# A minibinder against a CopY family repressor, one substitution at a time

The target was a CopY family transcriptional repressor from Streptomyces, with this sequence: MNGELGELEHAVMTRIWRWNRPVTVREVLNDLKKERSIAYTTVLTVMGNVHSKGWLRRSLDGRAFRYSPVSTRAVYSATLMNEAWSRSDSPAAALVALFDMMSAEQREAFHDTQRIIKAPGSASEDLPQHEVEVTADRG

The starting design was a helical minibinder of 73 residues: SRPKELLRAAMEDVERAVRAGSPEYYEKFDNLLGLAFLASGGNGEVVQAIAKYSSPTEENVRKAKAIVEKVLQ

Predicted complex (target, then binder):
């Protein structure tokens, strides 16, 4: 699938999704070094590739690049699922096959998701859209 | 070009930092590597070549600069 992350790219993104803030290459390197031997230039190249695939946003703070995720991990996963589904000769058959692969817990979670999506007011402008915001005084 | 202008500025930052013995030297060198990657069109080999000379000596900075100058051409 186009846009899918390799093993090291996924290890990088797992950390960036977890941290929930803009980060430098050095910060990612320092955490990866806890588990593996890896060079700065390798992490720089990998993060550049993930940015080119469209999964990282990059900004300059002075002359330092800071990276942040374009989307959540959930949106990344949904994008891959949609790409796979959209390439199917029979999208309906693909969805049936996917559903047959689900565990009982996954099927129950799917049914709960359907209830949430169909609930009155789930798309309402009255829903508090700022509940996920953290305080503005982080530096 | 804008990436090359930023790369030139980052090289000057590293040169100033090594002469001053600045505690920010390695931060400036990290910036240099990122901008060399951008300005070279994502060339990892160029970045690796520059990184060989990351130690904070004027001799190493001169060697790093020679490679950076090729990217700037």

The site on the target had two parts. One was helical and included Arg26, Tyr40, Thr41, Leu44, Thr45 and Gly48. The other was built from the strand residues Arg58, Leu60, Ala64 and Phe65, with Arg63 in a loop between the strands.

The binder's second helix spanned both. On the helical side, its Asp30 formed a salt bridge with target Arg26, its Asp30 and Leu33 lay against Tyr40, and its Phe37 covered Thr45 and Gly48. On the strand side, its Asn31 met Arg63 and Ala64, its Leu35 met Arg63 and Phe65, and its Leu38 rested on Phe65. From the binder's first helix, Ala9 touched target Arg63 and Asp13 formed a salt bridge with it. From the third, Val47 sat against target Thr41 and Leu44, and Gln48 against Thr41.

All the structures and binding outcomes described here were predicted by computation, and none was measured.

## The binder's second helix at the target's strands

The first mutant carried L38V, and its predicted engagement of the target improved on that of the starting design. Binder Leu38 had rested on target Phe65, and the shorter valine kept that contact. Elsewhere, binder Phe37 gained a contact with target Leu44, while binder Ala9 eased away from Arg63. I inferred that a more compact hydrophobic side chain let the helix settle more favorably on the site. This became the best design so far, and Val38 was carried forward.

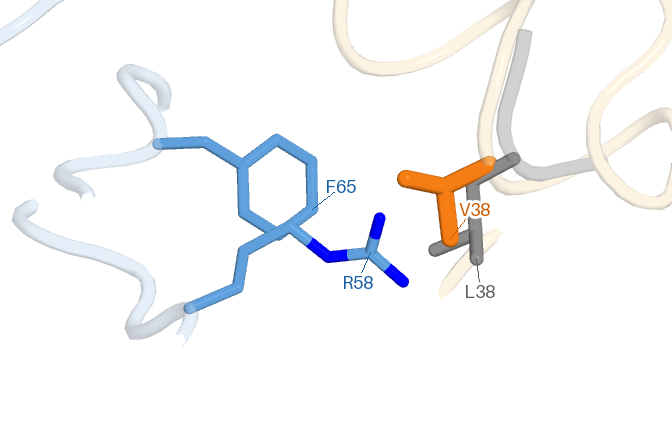
L38V beside target Arg58 and Phe65, with the old side chain in gray, the new one in orange and the target's residues in blue. These views use one predicted model apiece and draw its polar contacts as dashes; the text goes by what most predictions agree on, which may be fewer bonds.

My read of the prediction for N31F was a probable loss of affinity against the best design so far. Binder Asn31 had touched target Arg63 and Ala64, and the phenylalanine reached Leu60 and Phe65 as well. However, binder Asp13 and Leu35 lost their packing against Arg63, and Phe37 came off target Leu44. The ring seemed to have made its extra contacts at its neighbors' expense, and Asn31 stayed.

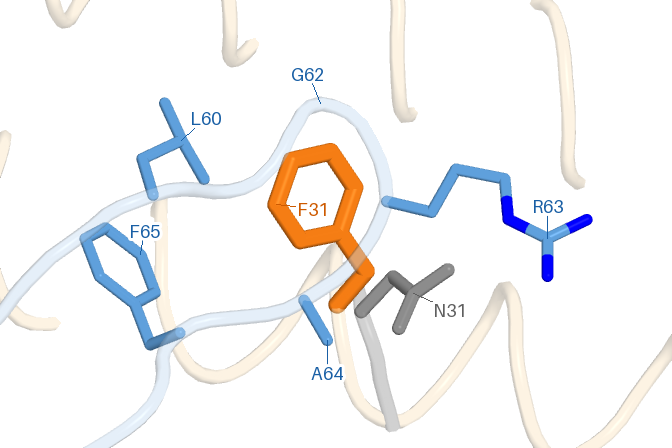
N31F with target Leu60, Gly62, Arg63, Ala64 and Phe65.

## The second helix between target Arg26 and Arg63

The D30I substitution was expected to leave the binder far less able to bind than the best design so far. Binder Asp30 had paired with target Arg26 while lying against Tyr40, and with isoleucine there the binder could not be placed reliably. A hydrocarbon side chain offers nothing to an arginine's charge, so the missing salt bridge was the likely cause.

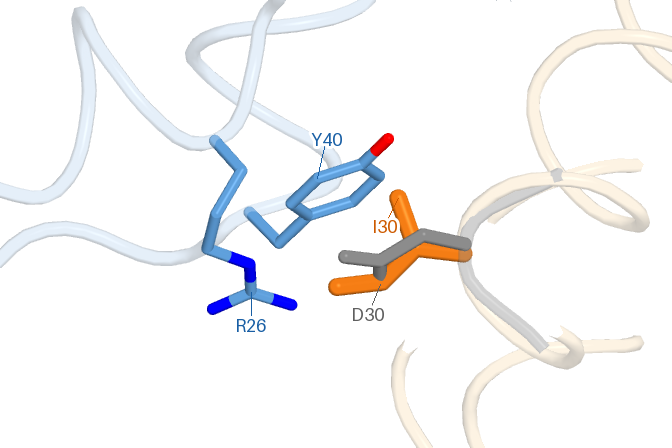
D30I laid onto the earlier design's pose, with target Arg26 and Tyr40.

In modelled binding, the L35E mutant underperformed the best design so far by a wide margin. Binder Leu35 had lain against target Arg63 and Phe65. A glutamate might in principle have paired with that arginine, but no dependable complex emerged. I suspected that a carboxylate was too costly to strip of water beside the phenylalanine ring.

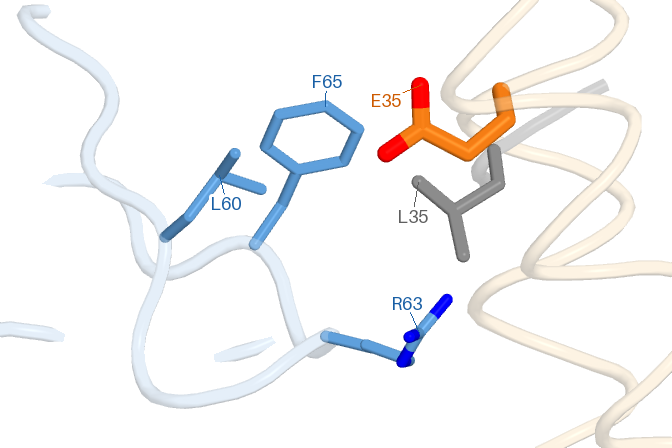
L35E with target Leu60, Arg63 and Phe65.

In the L35K mutant, predicted recognition of the target was far poorer than in the best design so far. The leucine's contacts with target Arg63 and Phe65 again gave way to an uncertain placement. Lysine could have repelled Arg63, but since both signs of charge fared badly, the simpler inference was that this partly covered position disfavored a fully charged group.

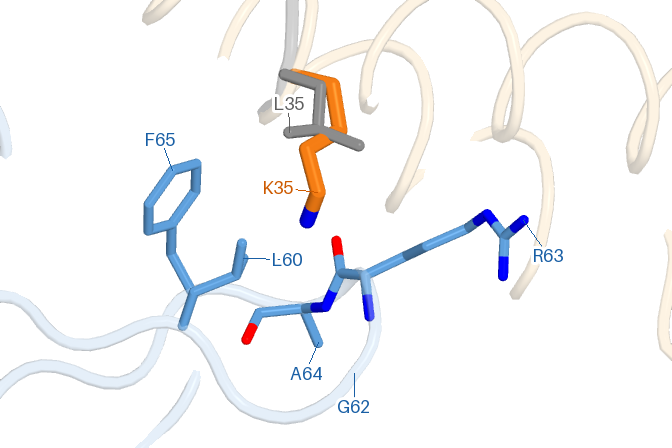
L35K superimposed on the earlier design's pose, with target Leu60, Gly62, Arg63, Ala64 and Phe65.

The computed effect of D30S was a large drop in target engagement relative to the best design so far. The mutant had no well-defined binding mode. Serine is polar, but it is uncharged and shorter than aspartate, so it presumably could not replace the salt bridge to target Arg26 and offered less surface to Tyr40. Polarity alone appeared insufficient here.

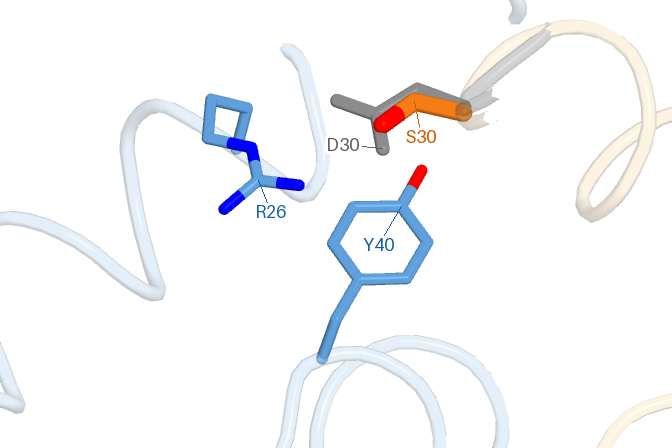
D30S overlaid on the earlier design's pose, with target Arg26 and Tyr40.

I read the prediction for D30V as a probable large loss of affinity against the best design so far. Once more, removing the aspartate that met target Arg26 and Tyr40 left no trustworthy complex. Valine and isoleucine both branch close to the backbone, which helices tend to dislike, but serine does not. What all three lacked was the negative charge, which made that the more economical explanation. Asp30 was kept.

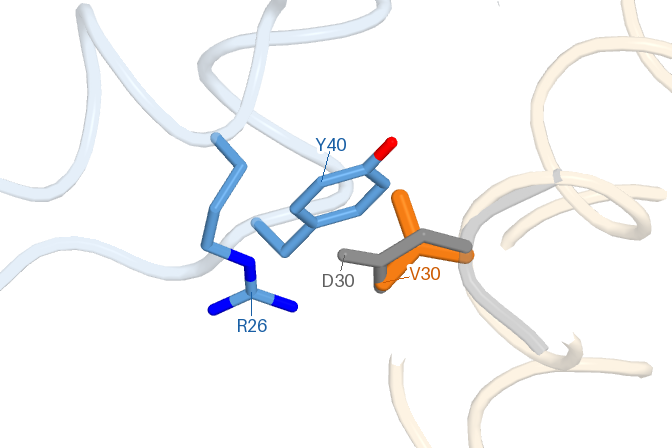
D30V laid onto the earlier design's pose, next to target Arg26 and Tyr40.

## The target helix from Tyr40 to Leu44

The L33Q substitution was predicted to leave the binder much less able to bind than the best design so far. Like the leucine before it, binder Gln33 lay against target Tyr40, and the only contact lost was that of binder Phe37 with Leu44. So small a change did not really explain so large a drop. Possibly a polar amide made a poorer partner for the aromatic ring, even while touching it.

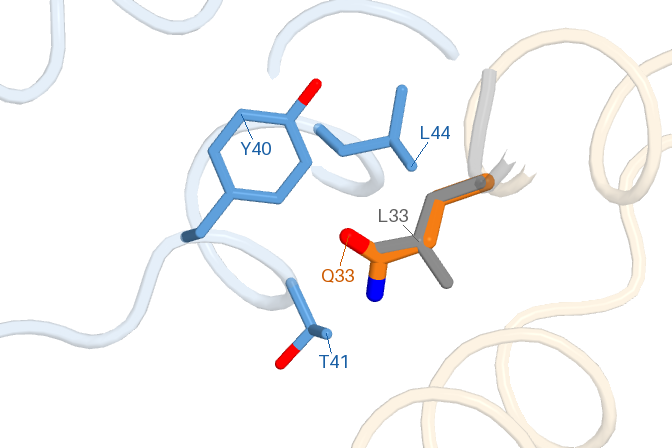
L33Q with target Tyr40, Thr41 and Leu44.

The V47Y mutant's computed binding fell far short of the best design so far. Val47, on the binder's third helix, had fitted against target Thr41 and Leu44, whereas the tyrosine version found no convincing position on the target. A spot suited to valine probably lacked room for a phenol ring, though there was no reliable structure in which to check.

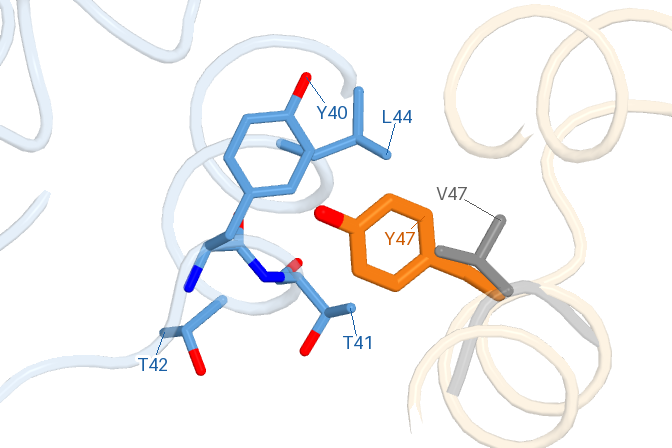
V47Y superimposed on the earlier design's pose, with target Tyr40, Thr41, Thr42 and Leu44.

## The Arg63 loop and the Tyr40 patch

With A9R, modelled recognition of the target was poorer than in the best design so far. Binder Ala9 had only grazed target Arg63, and the new arginine made no consistent contact with the target. Binder Leu35 also lost its contact with Arg63. A positive charge introduced near that loop arginine may have nudged it away while contributing nothing in return.

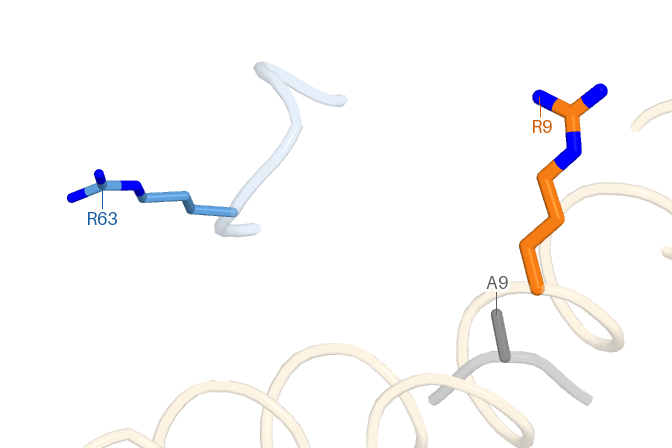
A9R with target Arg63.

For D13Q, predicted target engagement was sharply reduced relative to the best design so far. Binder Asp13 had both touched target Arg63 and formed a salt bridge with it, and the glutamine mutant could not be positioned with any certainty. An amide can accept a hydrogen bond from arginine but cannot balance its charge, which suggested that the charge mattered here too.

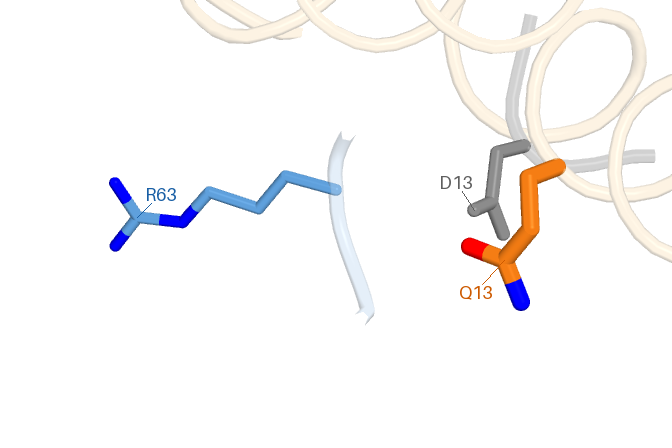
D13Q with target Arg63.

My reading of L33P was that predicted affinity probably fell a long way below that of the best design so far. Binder Leu33 had covered part of target Tyr40, and the proline mutant gave no credible complex. Proline lacks a backbone amide hydrogen and may have distorted the second helix. It also shared with glutamine the loss of leucine's broad hydrophobic surface, so Leu33 remained.

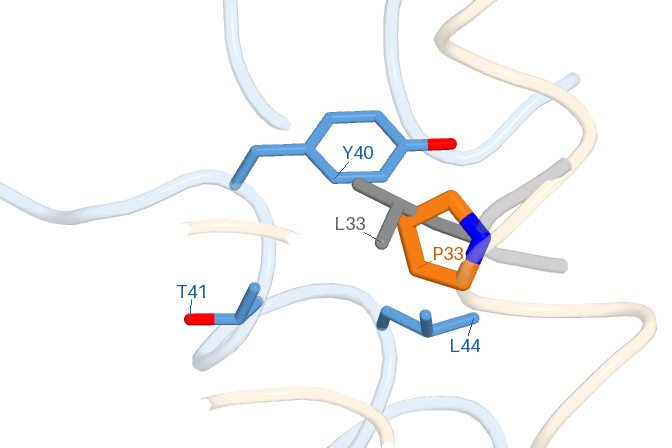
L33P overlaid on the earlier design's pose, with target Tyr40, Thr41 and Leu44.

The D13Y substitution was expected to leave the binder far less able to hold the target than the best design so far. With binder Asp13 gone, so was its salt bridge to target Arg63, and the binding mode was unresolved. Tyrosine can stack against arginine, but nothing indicated that it did here. Two quite different neutral residues had now fared badly, consistent with a need for the acid.

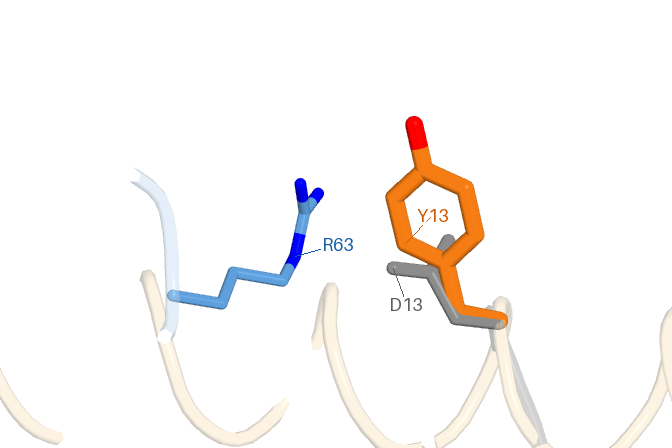
D13Y laid onto the earlier design's pose, with target Arg63.

## Along the binding face of the second helix

In predicted binding, the Y26Q mutant outperformed the best design so far by a wide margin. Binder Tyr26 had made no lasting contact with the target. The glutamine lay against target Arg26, which happens to share its number, and formed a hydrogen bond with it. A flexible amide could apparently reach the arginine where the rigid ring had not, giving it a second partner alongside binder Asp30. Gln26 joined Val38 in the new best design so far.

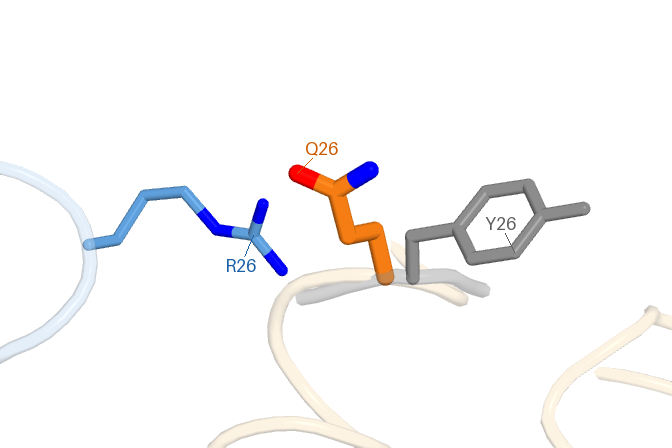
Binder substitution Y26Q with target Arg26.

In the G34P mutant, computed recognition of the target was far poorer than in the best design so far. Binder Gly34 had just brushed target Leu44 and Phe65, and with proline the binder had no settled placement. The position lay in the middle of the binding helix, so proline could have bent the helix, crowded the target, or both. This one substitution could not separate those causes.

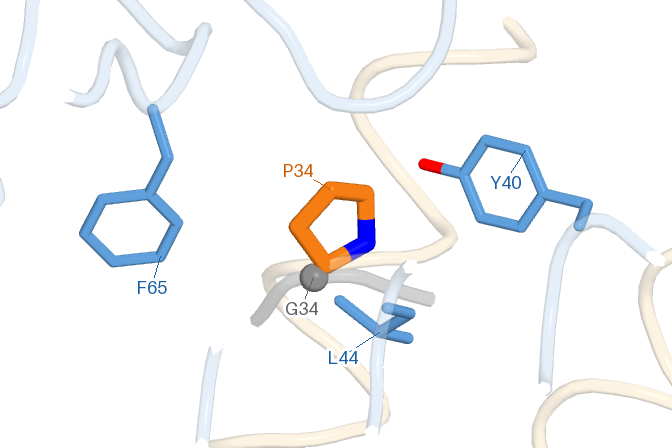
G34P with target Tyr40, Leu44 and Phe65.

The modelled effect of L35H was improved target engagement relative to the best design so far. Histidine kept the leucine's contacts with target Arg63 and Phe65, added Leu60, and formed a hydrogen bond to the backbone of Arg63. The surroundings shifted as well. Binder Ala10 came against Arg63, and binder Arg16 ended up close to it despite their like charges. Binder Leu6, Asp13 and Phe37 lost their packing against target Leu60, Arg63 and Leu44, respectively, although the Asp13 salt bridge survived.

Unlike glutamate and lysine, which had been tried before Gln26 was present, histidine is flat and mostly neutral. I inferred that it could fill the space as leucine had and satisfy a backbone group without burying a full charge. His35 was carried forward into the best design so far.

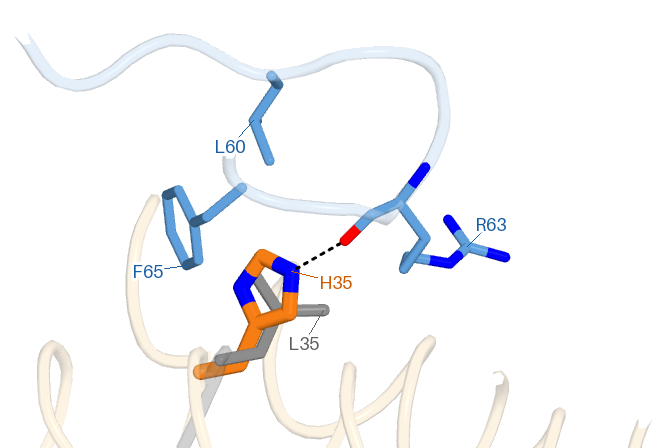
L35H with target Leu60, Arg63 and Phe65.

My read on D30E was that it probably made no real difference to predicted affinity against the best design so far. Binder Glu30 preserved both the salt bridge with target Arg26 and the contact with Tyr40, though binder Gln26 no longer lay against the arginine. Set beside isoleucine, serine and valine, this supported the idea that charge mattered more than exact length. With no clear gain, Asp30 stayed.

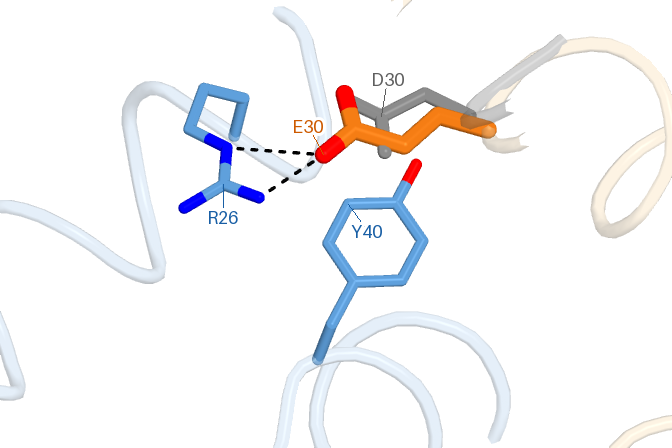
D30E with target Arg26 and Tyr40.

## The interface as a whole

The best design overall carried Y26Q, L35H and L38V: SRPKELLRAAMEDVERAVRAGSPEYQEKFDNLLGHAFVASGGNGEVVQAIAKYSSPTEENVRKAKAIVEKVLQ

Its predicted binding was far better than that of the starting design, and its interface was modelled with confidence. All three substitutions lay on the second helix.

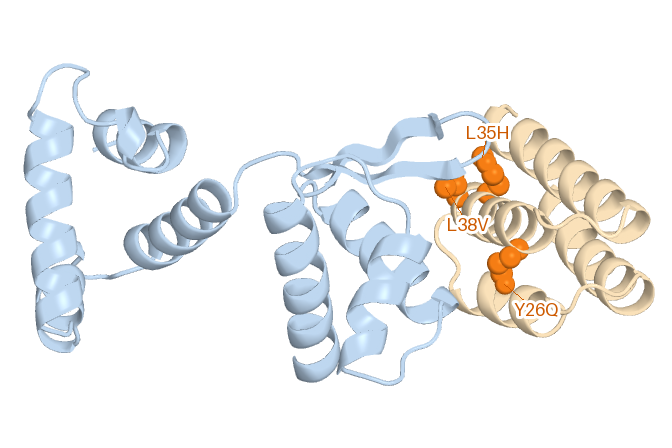
The whole final complex, with the target in pale blue, the binder in pale orange and the side chains that differ from the start as orange spheres.

The predictions favored a binder that met two of the target's arginines with acids: aspartate or glutamate at binder position 30 for Arg26, and aspartate at 13 for Arg63. They also favored a neutral hydrogen-bonding partner near each, with glutamine at 26 beside Arg26, and histidine at 35 reaching the Arg63 backbone while resting on target Leu60 and Phe65.

For the hydrophobic contacts, they favored leucine at binder position 33 on target Tyr40, valine at 38 on Phe65, and valine at 47 on Thr41 and Leu44. Binder Phe37 covered target Thr45 and Gly48 but was never varied, so its importance remained untested.

The predictions argued against removing either acid, placing a full charge at 35 or an arginine at 9, putting a polar amide at 33, introducing bulky aromatic rings at 31 or 47, and setting proline within the second helix. What they favored was an unbroken helix with modestly sized packing residues and a negative charge facing each of the two arginines.